User: What surface does this antibody Fv cover on its target, a tautomerase cis-CaaD-like domain-containing protein from Pleosporales?

Target: MVFNVLEPALTRYISLREDLEGFLRDKYGQDHPNFDFEVEHDCDRWTFEAPEKVNDKDILRLIDELQAKGQPGQVAGY

Starting design: VH: QVQLVESGPGRVKPSQTLSLTCTVSGDSISDELKIWNWIRQPAGKELEWIGRIFSDGLARYNPSLKSRVTISVDRSKNEFSLTLNSVTAADTAVYFCGRKYGVLPIDYWGQGTLVTVSS VL: AIQMTQSPSTLSASVGDRVTITCRASQDVNGALAWYQQKPGKAPKLLIYDASNLQSGVPTRFSGSGSGTEFTLTISSLQPDDFASYYCQQDLRPPTFGRGTKVEIK

Folding the sequences together gives this model.
Amino acid sequence: MVFNVLEPALTRYISLREDLEGFLRDKYGQDHPNFDFEVEHDCDRWTFEAPEKVNDKDILRLIDELQAKGQPGQVAGY
Amino acid sequence: QVQLVESGPGRVKPSQTLSLTCTVSGDSISDELKIWNWIRQPAGKELEWIGRIFSDGLARYNPSLKSRVTISVDRSKNEFSLTLNSVTAADTAVYFCGRKYGVLPIDYWGQGTLVTVSS
Amino acid sequence: AIQMTQSPSTLSASVGDRVTITCRASQDVNGALAWYQQKPGKAPKLLIYDASNLQSGVPTRFSGSGSGTEFTLTISSLQPDDFASYYCQQDLRPPTFGRGTKVEIK
Repeated sequence: MVFNVLEPALTRYISLREDLEGFLRDKYGQDHPNFDFEVEHDCDRWTFEAPEKVNDKDILRLIDELQAKGQPGQVAGY
Repeated sequence: QVQLVESGPGRVKPSQTLSLTCTVSGDSISDELKIWNWIRQPAGKELEWIGRIFSDGLARYNPSLKSRVTISVDRSKNEFSLTLNSVTAADTAVYFCGRKYGVLPIDYWGQGTLVTVSS
Repeated sequence: AIQMTQSPSTLSASVGDRVTITCRASQDVNGALAWYQQKPGKAPKLLIYDASNLQSGVPTRFSGSGSGTEFTLTISSLQPDDFASYYCQQDLRPPTFGRGTKVEIK
């Protein structure tokens, strides 16, 4: 498994652990049903373990999805 | 050197459809990390974001315009386009296309094209 | 939608002056704040991204600061090329722009 770090510039767009965990489960859960992604928030960064380094395009698509559905606290999205 | 150029008719009649094309040179519209935007500015007013599109066709729109707007991409021509239906005088503005890289703000803008909605 | 409120709407200044423009967001934008310069008949030019990062090729007399809901753009010593309109923009949510600040010659 590969240790992943999201820099603050990306982390600011992902406010909830549950959203990042859901993304990882959706992407890797079928091939890794019992894997613990060890998602942590430390020093303005998300960190986690995954089968690979998650590429920037997939992170960007997660961010786009989160912007479209709105932020926690019921603020309207797209 | 990256260049974006808007093209289309400068005048559109009320209730008709506004159509613009942005031609991209010095860059690839197929890049998965780049996001292609339309923005407009009525005379003497603030900029208004219209929408954006990824190279694979995923588009997002300003909620205030969403019912009338479509953005599309043509990867083979290195272009993306704007369609705005049922226009009124309120849609008169300078229209800009813009490139966004990842989560960074738009860094390259076209020169803009004036579209006037008049009878 | 996140409203962006700029002040002042117009500012008269002389070459060499220190100029400060403020931008307030209706809610926390988590530092996703950009500043643009626009001259008449031209496209906007990106000056500052992520609240405080200077875009490549932008003179160092431009700086940005702030967090949460309050942000400032500062021009440390105004130059003739800096007479223009300035806009803030948030991109945490659907992008929205401030109404602009016009910096005019005194």

Advisor: It covers two helical stretches and nearby loops. One stretch presents L10, R12 and Y13. The other runs from D56 to A68, mixing hydrophobic L60 and I63 with charged K57, R61 and D64 and polar Q67. Binder residues carry VH or VL, numbered sequentially along each chain, and all others belong to the target. Every structure and binding verdict here is predicted, not measured.

User: Is binding preserved, improved or reduced following VH L58D?

Advisor: Preserved, by prediction. This CDR-H2 leucine rests against R61, and aspartate forms a salt bridge with it instead. Arginine offers both a greasy stem and a charged tip, which may be why either partner serves. The starting design stays in place.

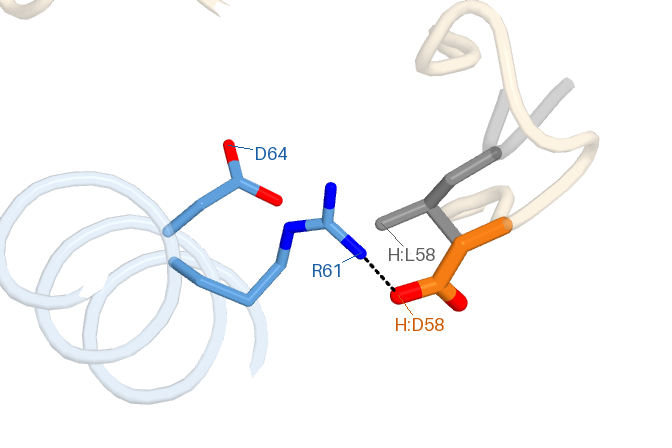
VH L58D near R61 and D64, with the old side chain gray, the new one orange and target residues blue. Each close-up shows one of several predicted models, with close polar atoms joined by dashes; the discussion ignores those that don't recur across predictions.

User: Would you keep the VL R93N mutant or drop it?

Advisor: Drop it; predicted binding suffers. The CDR-L3 arginine lies against Q71, whereas asparagine hydrogen-bonds to the Q67 backbone and, through its own backbone, to Q71. However, VL D91 loses its backbone bond to Q67 and VH V103 leaves I63, which may outweigh the gains.

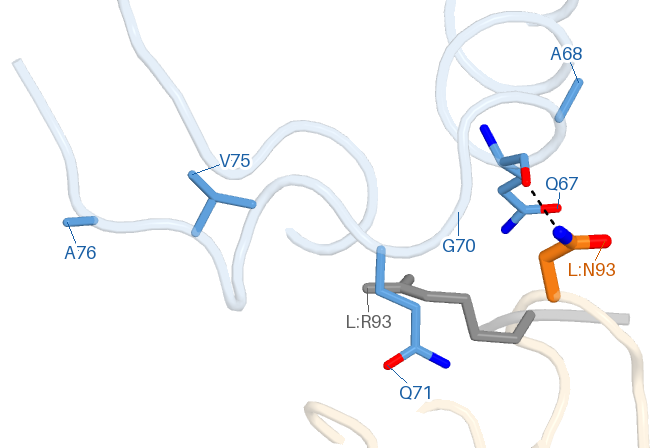
VL R93N near Q67, G70 and Q71.

User: Does VH D56S with VH L58Q hold the target more firmly than the best design so far?

Advisor: No, much less firmly in the prediction. The VH D56 salt bridge and VH L58 packing on R61 both dwindle to glancing contact, and VH F54 loses R61 too. CDR-H2 largely lets go of that arginine, though neither swap can be blamed individually.

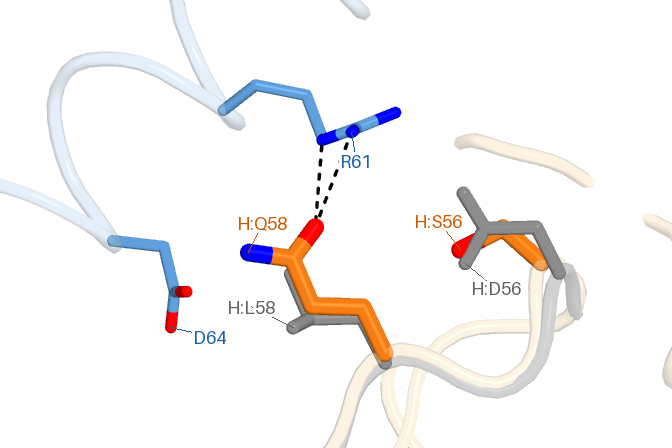
VH D56S and VH L58Q near R61 and D64.

User: Is binding preserved in the mutant combining VH I35Y, VH V103I and VL A32Q?

Advisor: No, it is predicted to fall sharply. VL Q32 adds a hydrogen bond to Y13, but VH Y35 only grazes L60, where isoleucine packed, and VH I103 keeps L10 and Y13 while losing I63. VH R52 also loses Q67, and VH F54 loses R61 and D64. Three larger side chains together may disturb the fit.

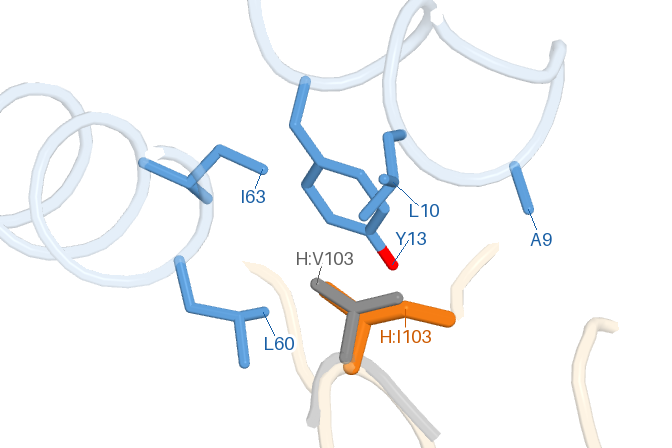
VH V103I near L10, Y13 and I63.

User: What does VH G102L do to binding?

Advisor: It improves it, as modelled. Glycine at this CDR-H3 position hardly reaches L60, while leucine packs against both L10 and L60. It probably fills a hydrophobic space between the two helices. This mutant becomes the best design so far.

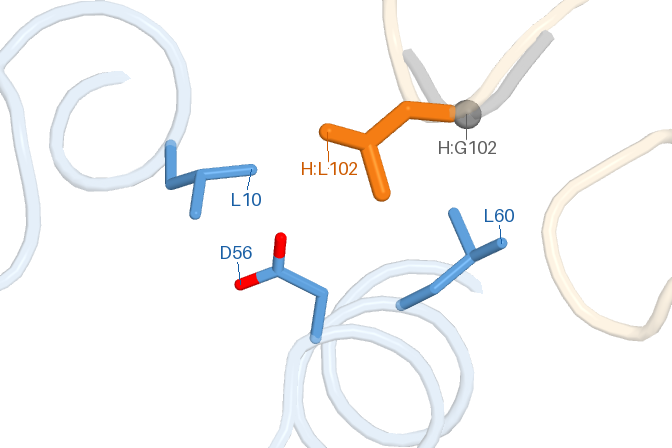
VH G102L near L10, D56 and L60.

User: Would you keep or drop VH Y61R with VL D50P and VL D91G?

Advisor: Drop them; computed binding is far worse. VH position 61 only brushes Y78 either way. VL P50 still touches R12 but cannot form aspartate's salt bridge, and VL G91 keeps the backbone bond to Q67 while giving up the hydrogen bond to Y13. Those polar losses plausibly contribute, even though VL Y49 picks up a bond to Y13.

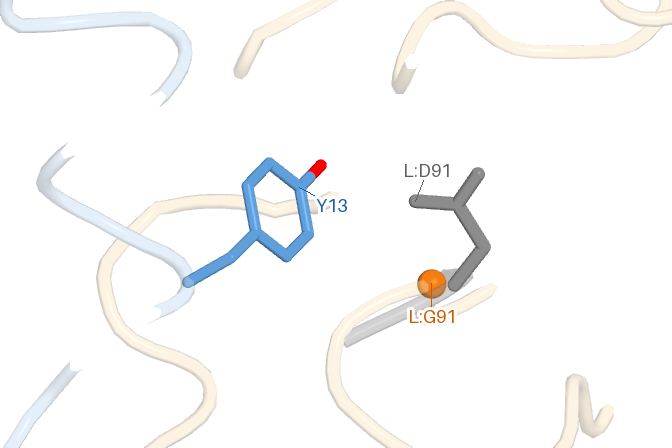
VL D91G beside Y13.

User: Is the target held more firmly with VH F54W, VL N30S and VL D91R?

Advisor: No, far less firmly by prediction, and no reliable bound arrangement emerges. Beforehand, VH F54 lies across L60, R61 and D64, VL N30 bonds to the R12 backbone, and VL D91 bonds to Y13 and Q67. With no trustworthy new contacts to inspect, the cause stays open.

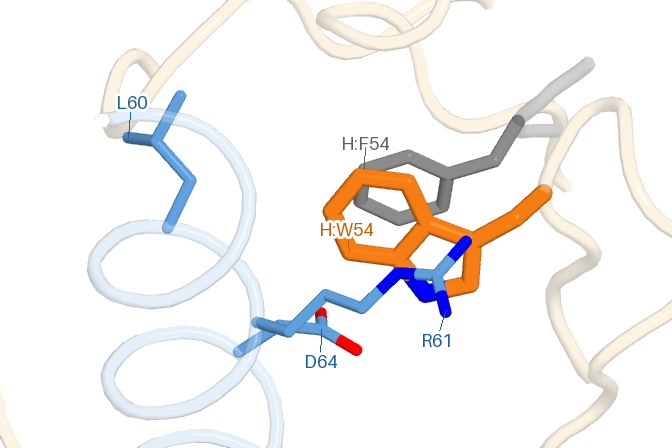
VH F54W near L60, R61 and D64.

User: Does binding survive VH D56E, VH L58F and VH L102I together?

Advisor: No, the prediction shows a large drop. Glutamate keeps the salt bridge to R61, and phenylalanine keeps the packing against it. The visible loss is at VH 102, where isoleucine scarcely meets L10 and L60. Branching nearer the backbone may suit that space poorly, but the swap is not tested alone.

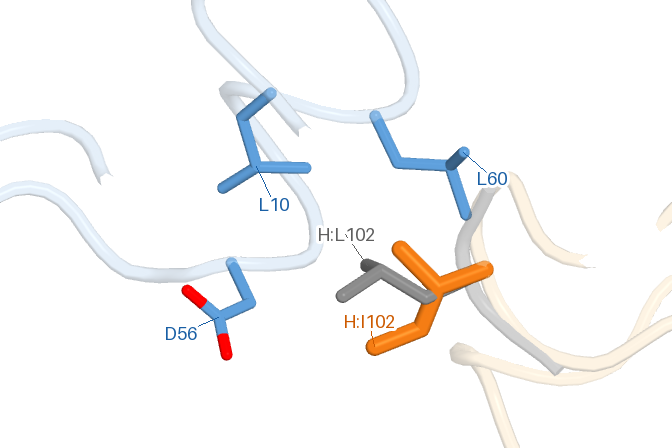
VH L102I near L10, D56 and L60.

User: Is binding preserved, improved or reduced following VH V103L?

Advisor: Reduced, according to the prediction. Valine packs against L10 and Y13, and leucine extends this to L60 and I63, yet VL D91 loses its backbone bond to Q67. The extra bulk may nudge neighboring loops out of place, so touching more of the target need not help.

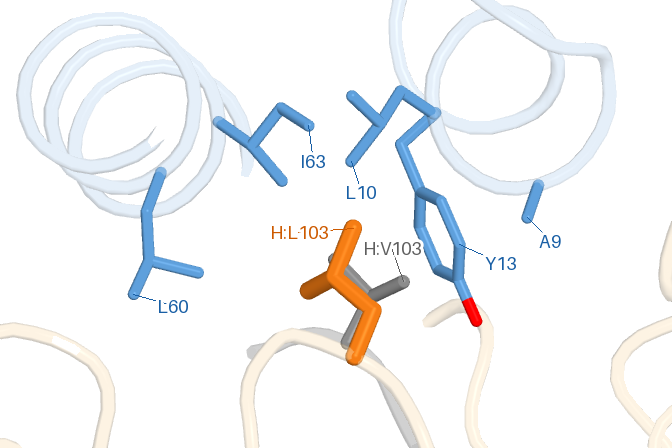
VH V103L near L10, Y13, L60 and I63.

User: Would you keep the mutant with VH L33Y, VH V103N and VL A32L?

Advisor: Drop it; predicted binding suffers badly, and the complex cannot be modelled with confidence. The original VH L33 sits against the target's D56 and K57, VH V103 against L10 and Y13, and VL A32 against Y13. All three grow larger, so crowding is possible, but no single swap is implicated.

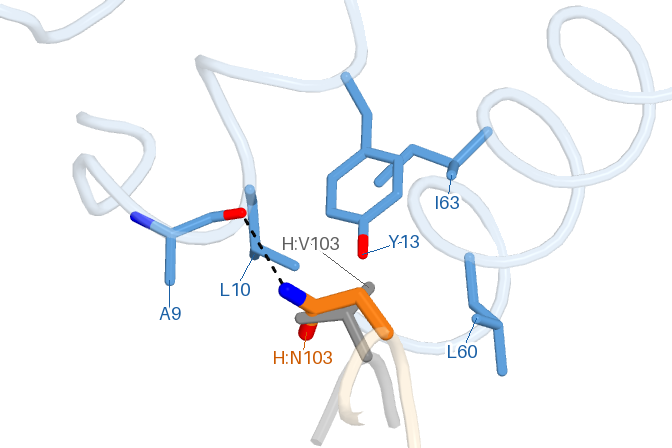
VH V103N near A9, L10 and Y13.

User: Does VL D91T give a firmer hold than the best design so far?

Advisor: No, a much weaker one is predicted. Threonine keeps both the hydrogen bond to Y13 and the backbone bond to Q67, so its own contacts don't explain the drop. VL D50 does lose its salt bridge to R12, hinting that aspartate at VL 91 helps organize this region.

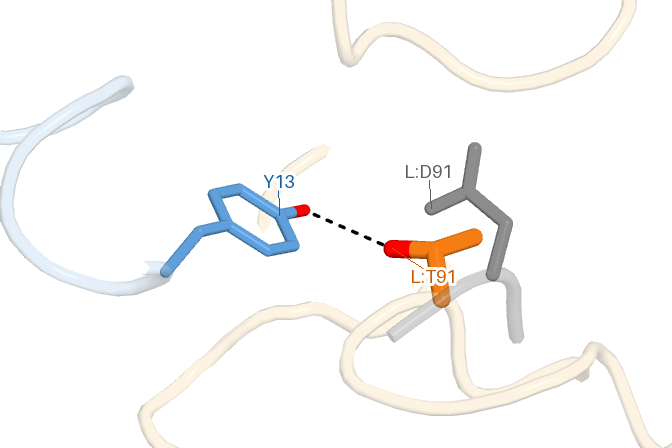
VL D91T beside Y13.

User: Is binding preserved in the VH D56Q mutant?

Advisor: No, modelled binding is greatly reduced. Aspartate forms a salt bridge with R61, while neutral glutamine finds no stable contact with the target. Losing the charge pair may matter in this particular design, though that need not be the whole cause. The VH G102L mutant remains the best design so far.

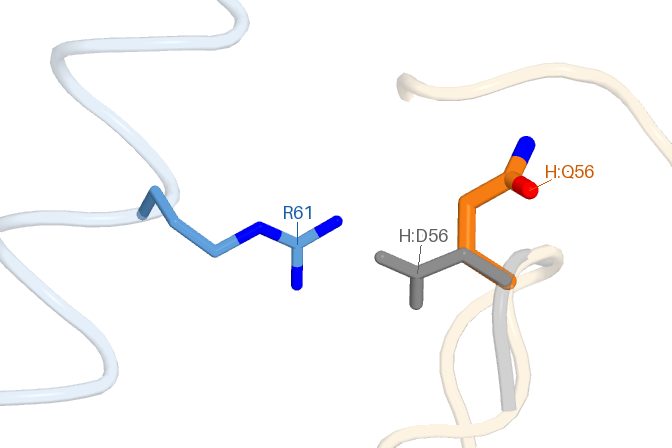
VH D56Q beside R61.

User: How does binding respond to VL L92Y with VL P94L?

Advisor: It is predicted to improve. Tyrosine keeps leucine's packing on Y13, though not its backbone bond to Q67. VL L94 settles against Q67 and A68, whereas proline lay on G77 and Y78. The binder shifts, losing other contacts with Y78 and that of VH I35 with L60, while CDR-H3 gains A9 and the target's D56. Closer seating on the helices may explain the benefit. Both swaps carry forward.

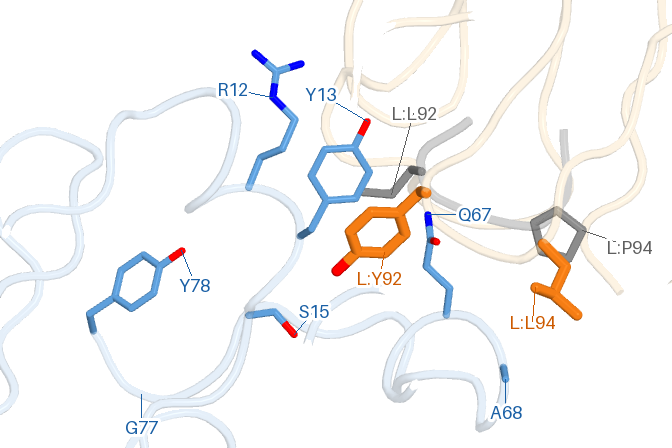
VL L92Y and VL P94L near Y13, Q67, A68 and Y78.

User: Would you keep or drop VL D50L with VL R93Y?

Advisor: Either way; predicted binding hardly moves. VL L50 touches R12 without the salt bridge, and VL Y93 rests on G70 where arginine rested on Q67. VL Y92 gains a backbone bond to Q67, while CDR-H3 loses some packing. Gains and losses may cancel, and the pair is not carried forward.

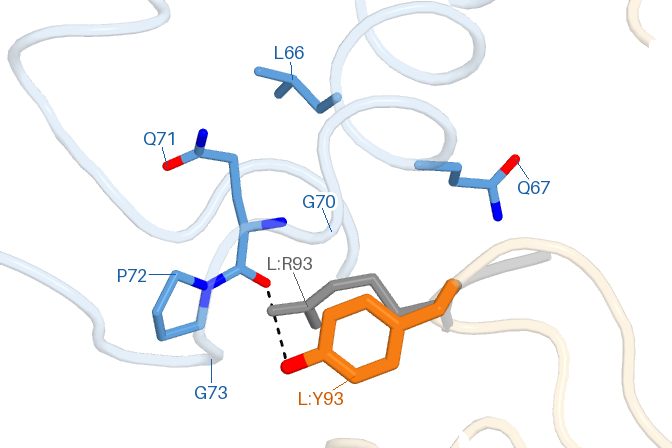
VL R93Y near Q67, G70 and Q71.

User: Do VH V103T, VL N30R and VL R93G leave the target more firmly bound?

Advisor: Yes, more firmly in the prediction. Threonine, close to valine in size, stays against Y13 and trades packing on A9 and L10 for hydrogen bonds to the A9 backbone and Y13. VL R30 keeps a hydrogen bond with R12, packs against it and adds a bond to S15. VL G93 replaces arginine's packing on Q67 with a backbone bond, and VL Q27 gains bonds to the Q71 and P72 backbone. This richer network probably helps, but the credit is shared. All three swaps enter the best design so far.

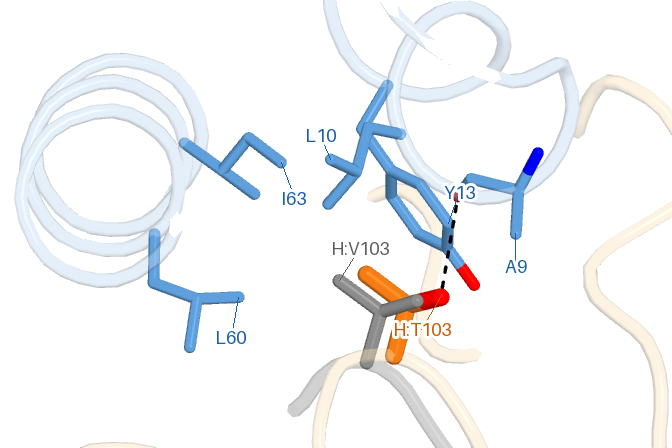
VH V103T near A9, L10 and Y13.

User: Is binding preserved in the VH F54I mutant?

Advisor: Yes, essentially preserved in the model. Phenylalanine covers L60, R61 and D64, whereas isoleucine only skims R61. The contacts don't explain why that loss costs so little. VH F54 stays.

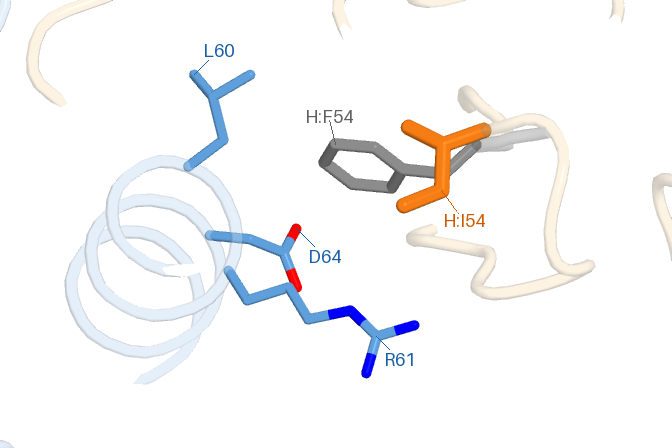
VH F54I near L60, R61 and D64.

User: Is binding preserved, improved or reduced following VH D56Y?

Advisor: Preserved, by prediction. Tyrosine gives up the salt bridge and only brushes R61, and VH F54 and VH L58 lose their packing there too. Since glutamine fared so poorly in an earlier design, the contacts alone don't account for this. The strengthened interface elsewhere may make R61 less important. VH D56 stays.

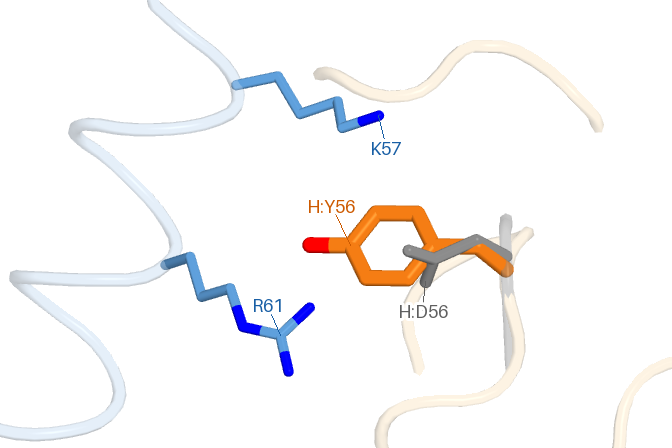
VH D56Y near K57 and R61.

User: Which design comes out best overall?

Advisor: The one carrying VH G102L and VH V103T with VL N30R, VL L92Y, VL R93G and VL P94L. Its predicted binding is far better than the starting design's, and its interface is modelled with confidence.

Final design: VH: QVQLVESGPGRVKPSQTLSLTCTVSGDSISDELKIWNWIRQPAGKELEWIGRIFSDGLARYNPSLKSRVTISVDRSKNEFSLTLNSVTAADTAVYFCGRKYLTLPIDYWGQGTLVTVSS VL: AIQMTQSPSTLSASVGDRVTITCRASQDVRGALAWYQQKPGKAPKLLIYDASNLQSGVPTRFSGSGSGTEFTLTISSLQPDDFASYYCQQDYGLPTFGRGTKVEIK

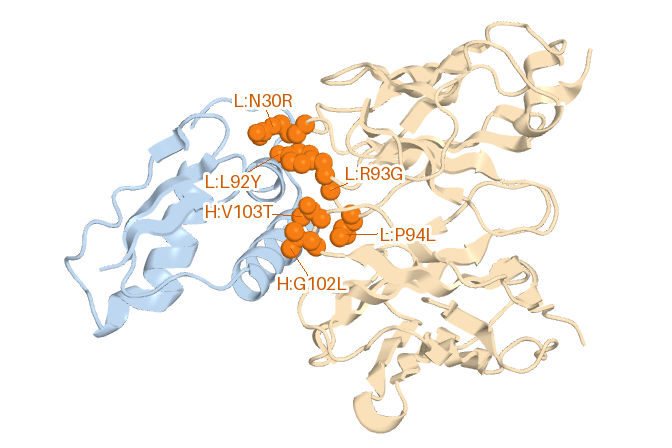
The whole final complex, target pale blue and binder pale orange, with side chains that differ from the start as orange spheres.

User: What does this target want from a binder?

Advisor: The predictions favor hydrophobic packing between the helices, with hydrogen bonds around it. Leucine at VH 102, spanning L10 and L60, is the one gain traced to a single swap. Beside it, VH 103 seems to suit a small branched residue, valine or threonine. They also favor aspartate at VL 91, facing Y13 and Q67. The neighboring VL Y92, VL G93 and VL L94, along with VL R30, cover R12, Y13, S15, Q67, A68 and Q71, though these are supported only in combinations.

Complementary charges persist throughout the final interface: VH E32 with K57, VH R52 and VH R60 with D64, VL D50 with R12, and VH D56 with R61. The first three binder residues are never varied, and the two aspartates can be replaced in some settings. VH 54 and VH 58 also tolerate the single swaps tried.

The predictions argue against leucine at VH 103, threonine at VL 91, asparagine at VL 93 and glutamine at VH 56, and against enlarging several snugly packed side chains at once.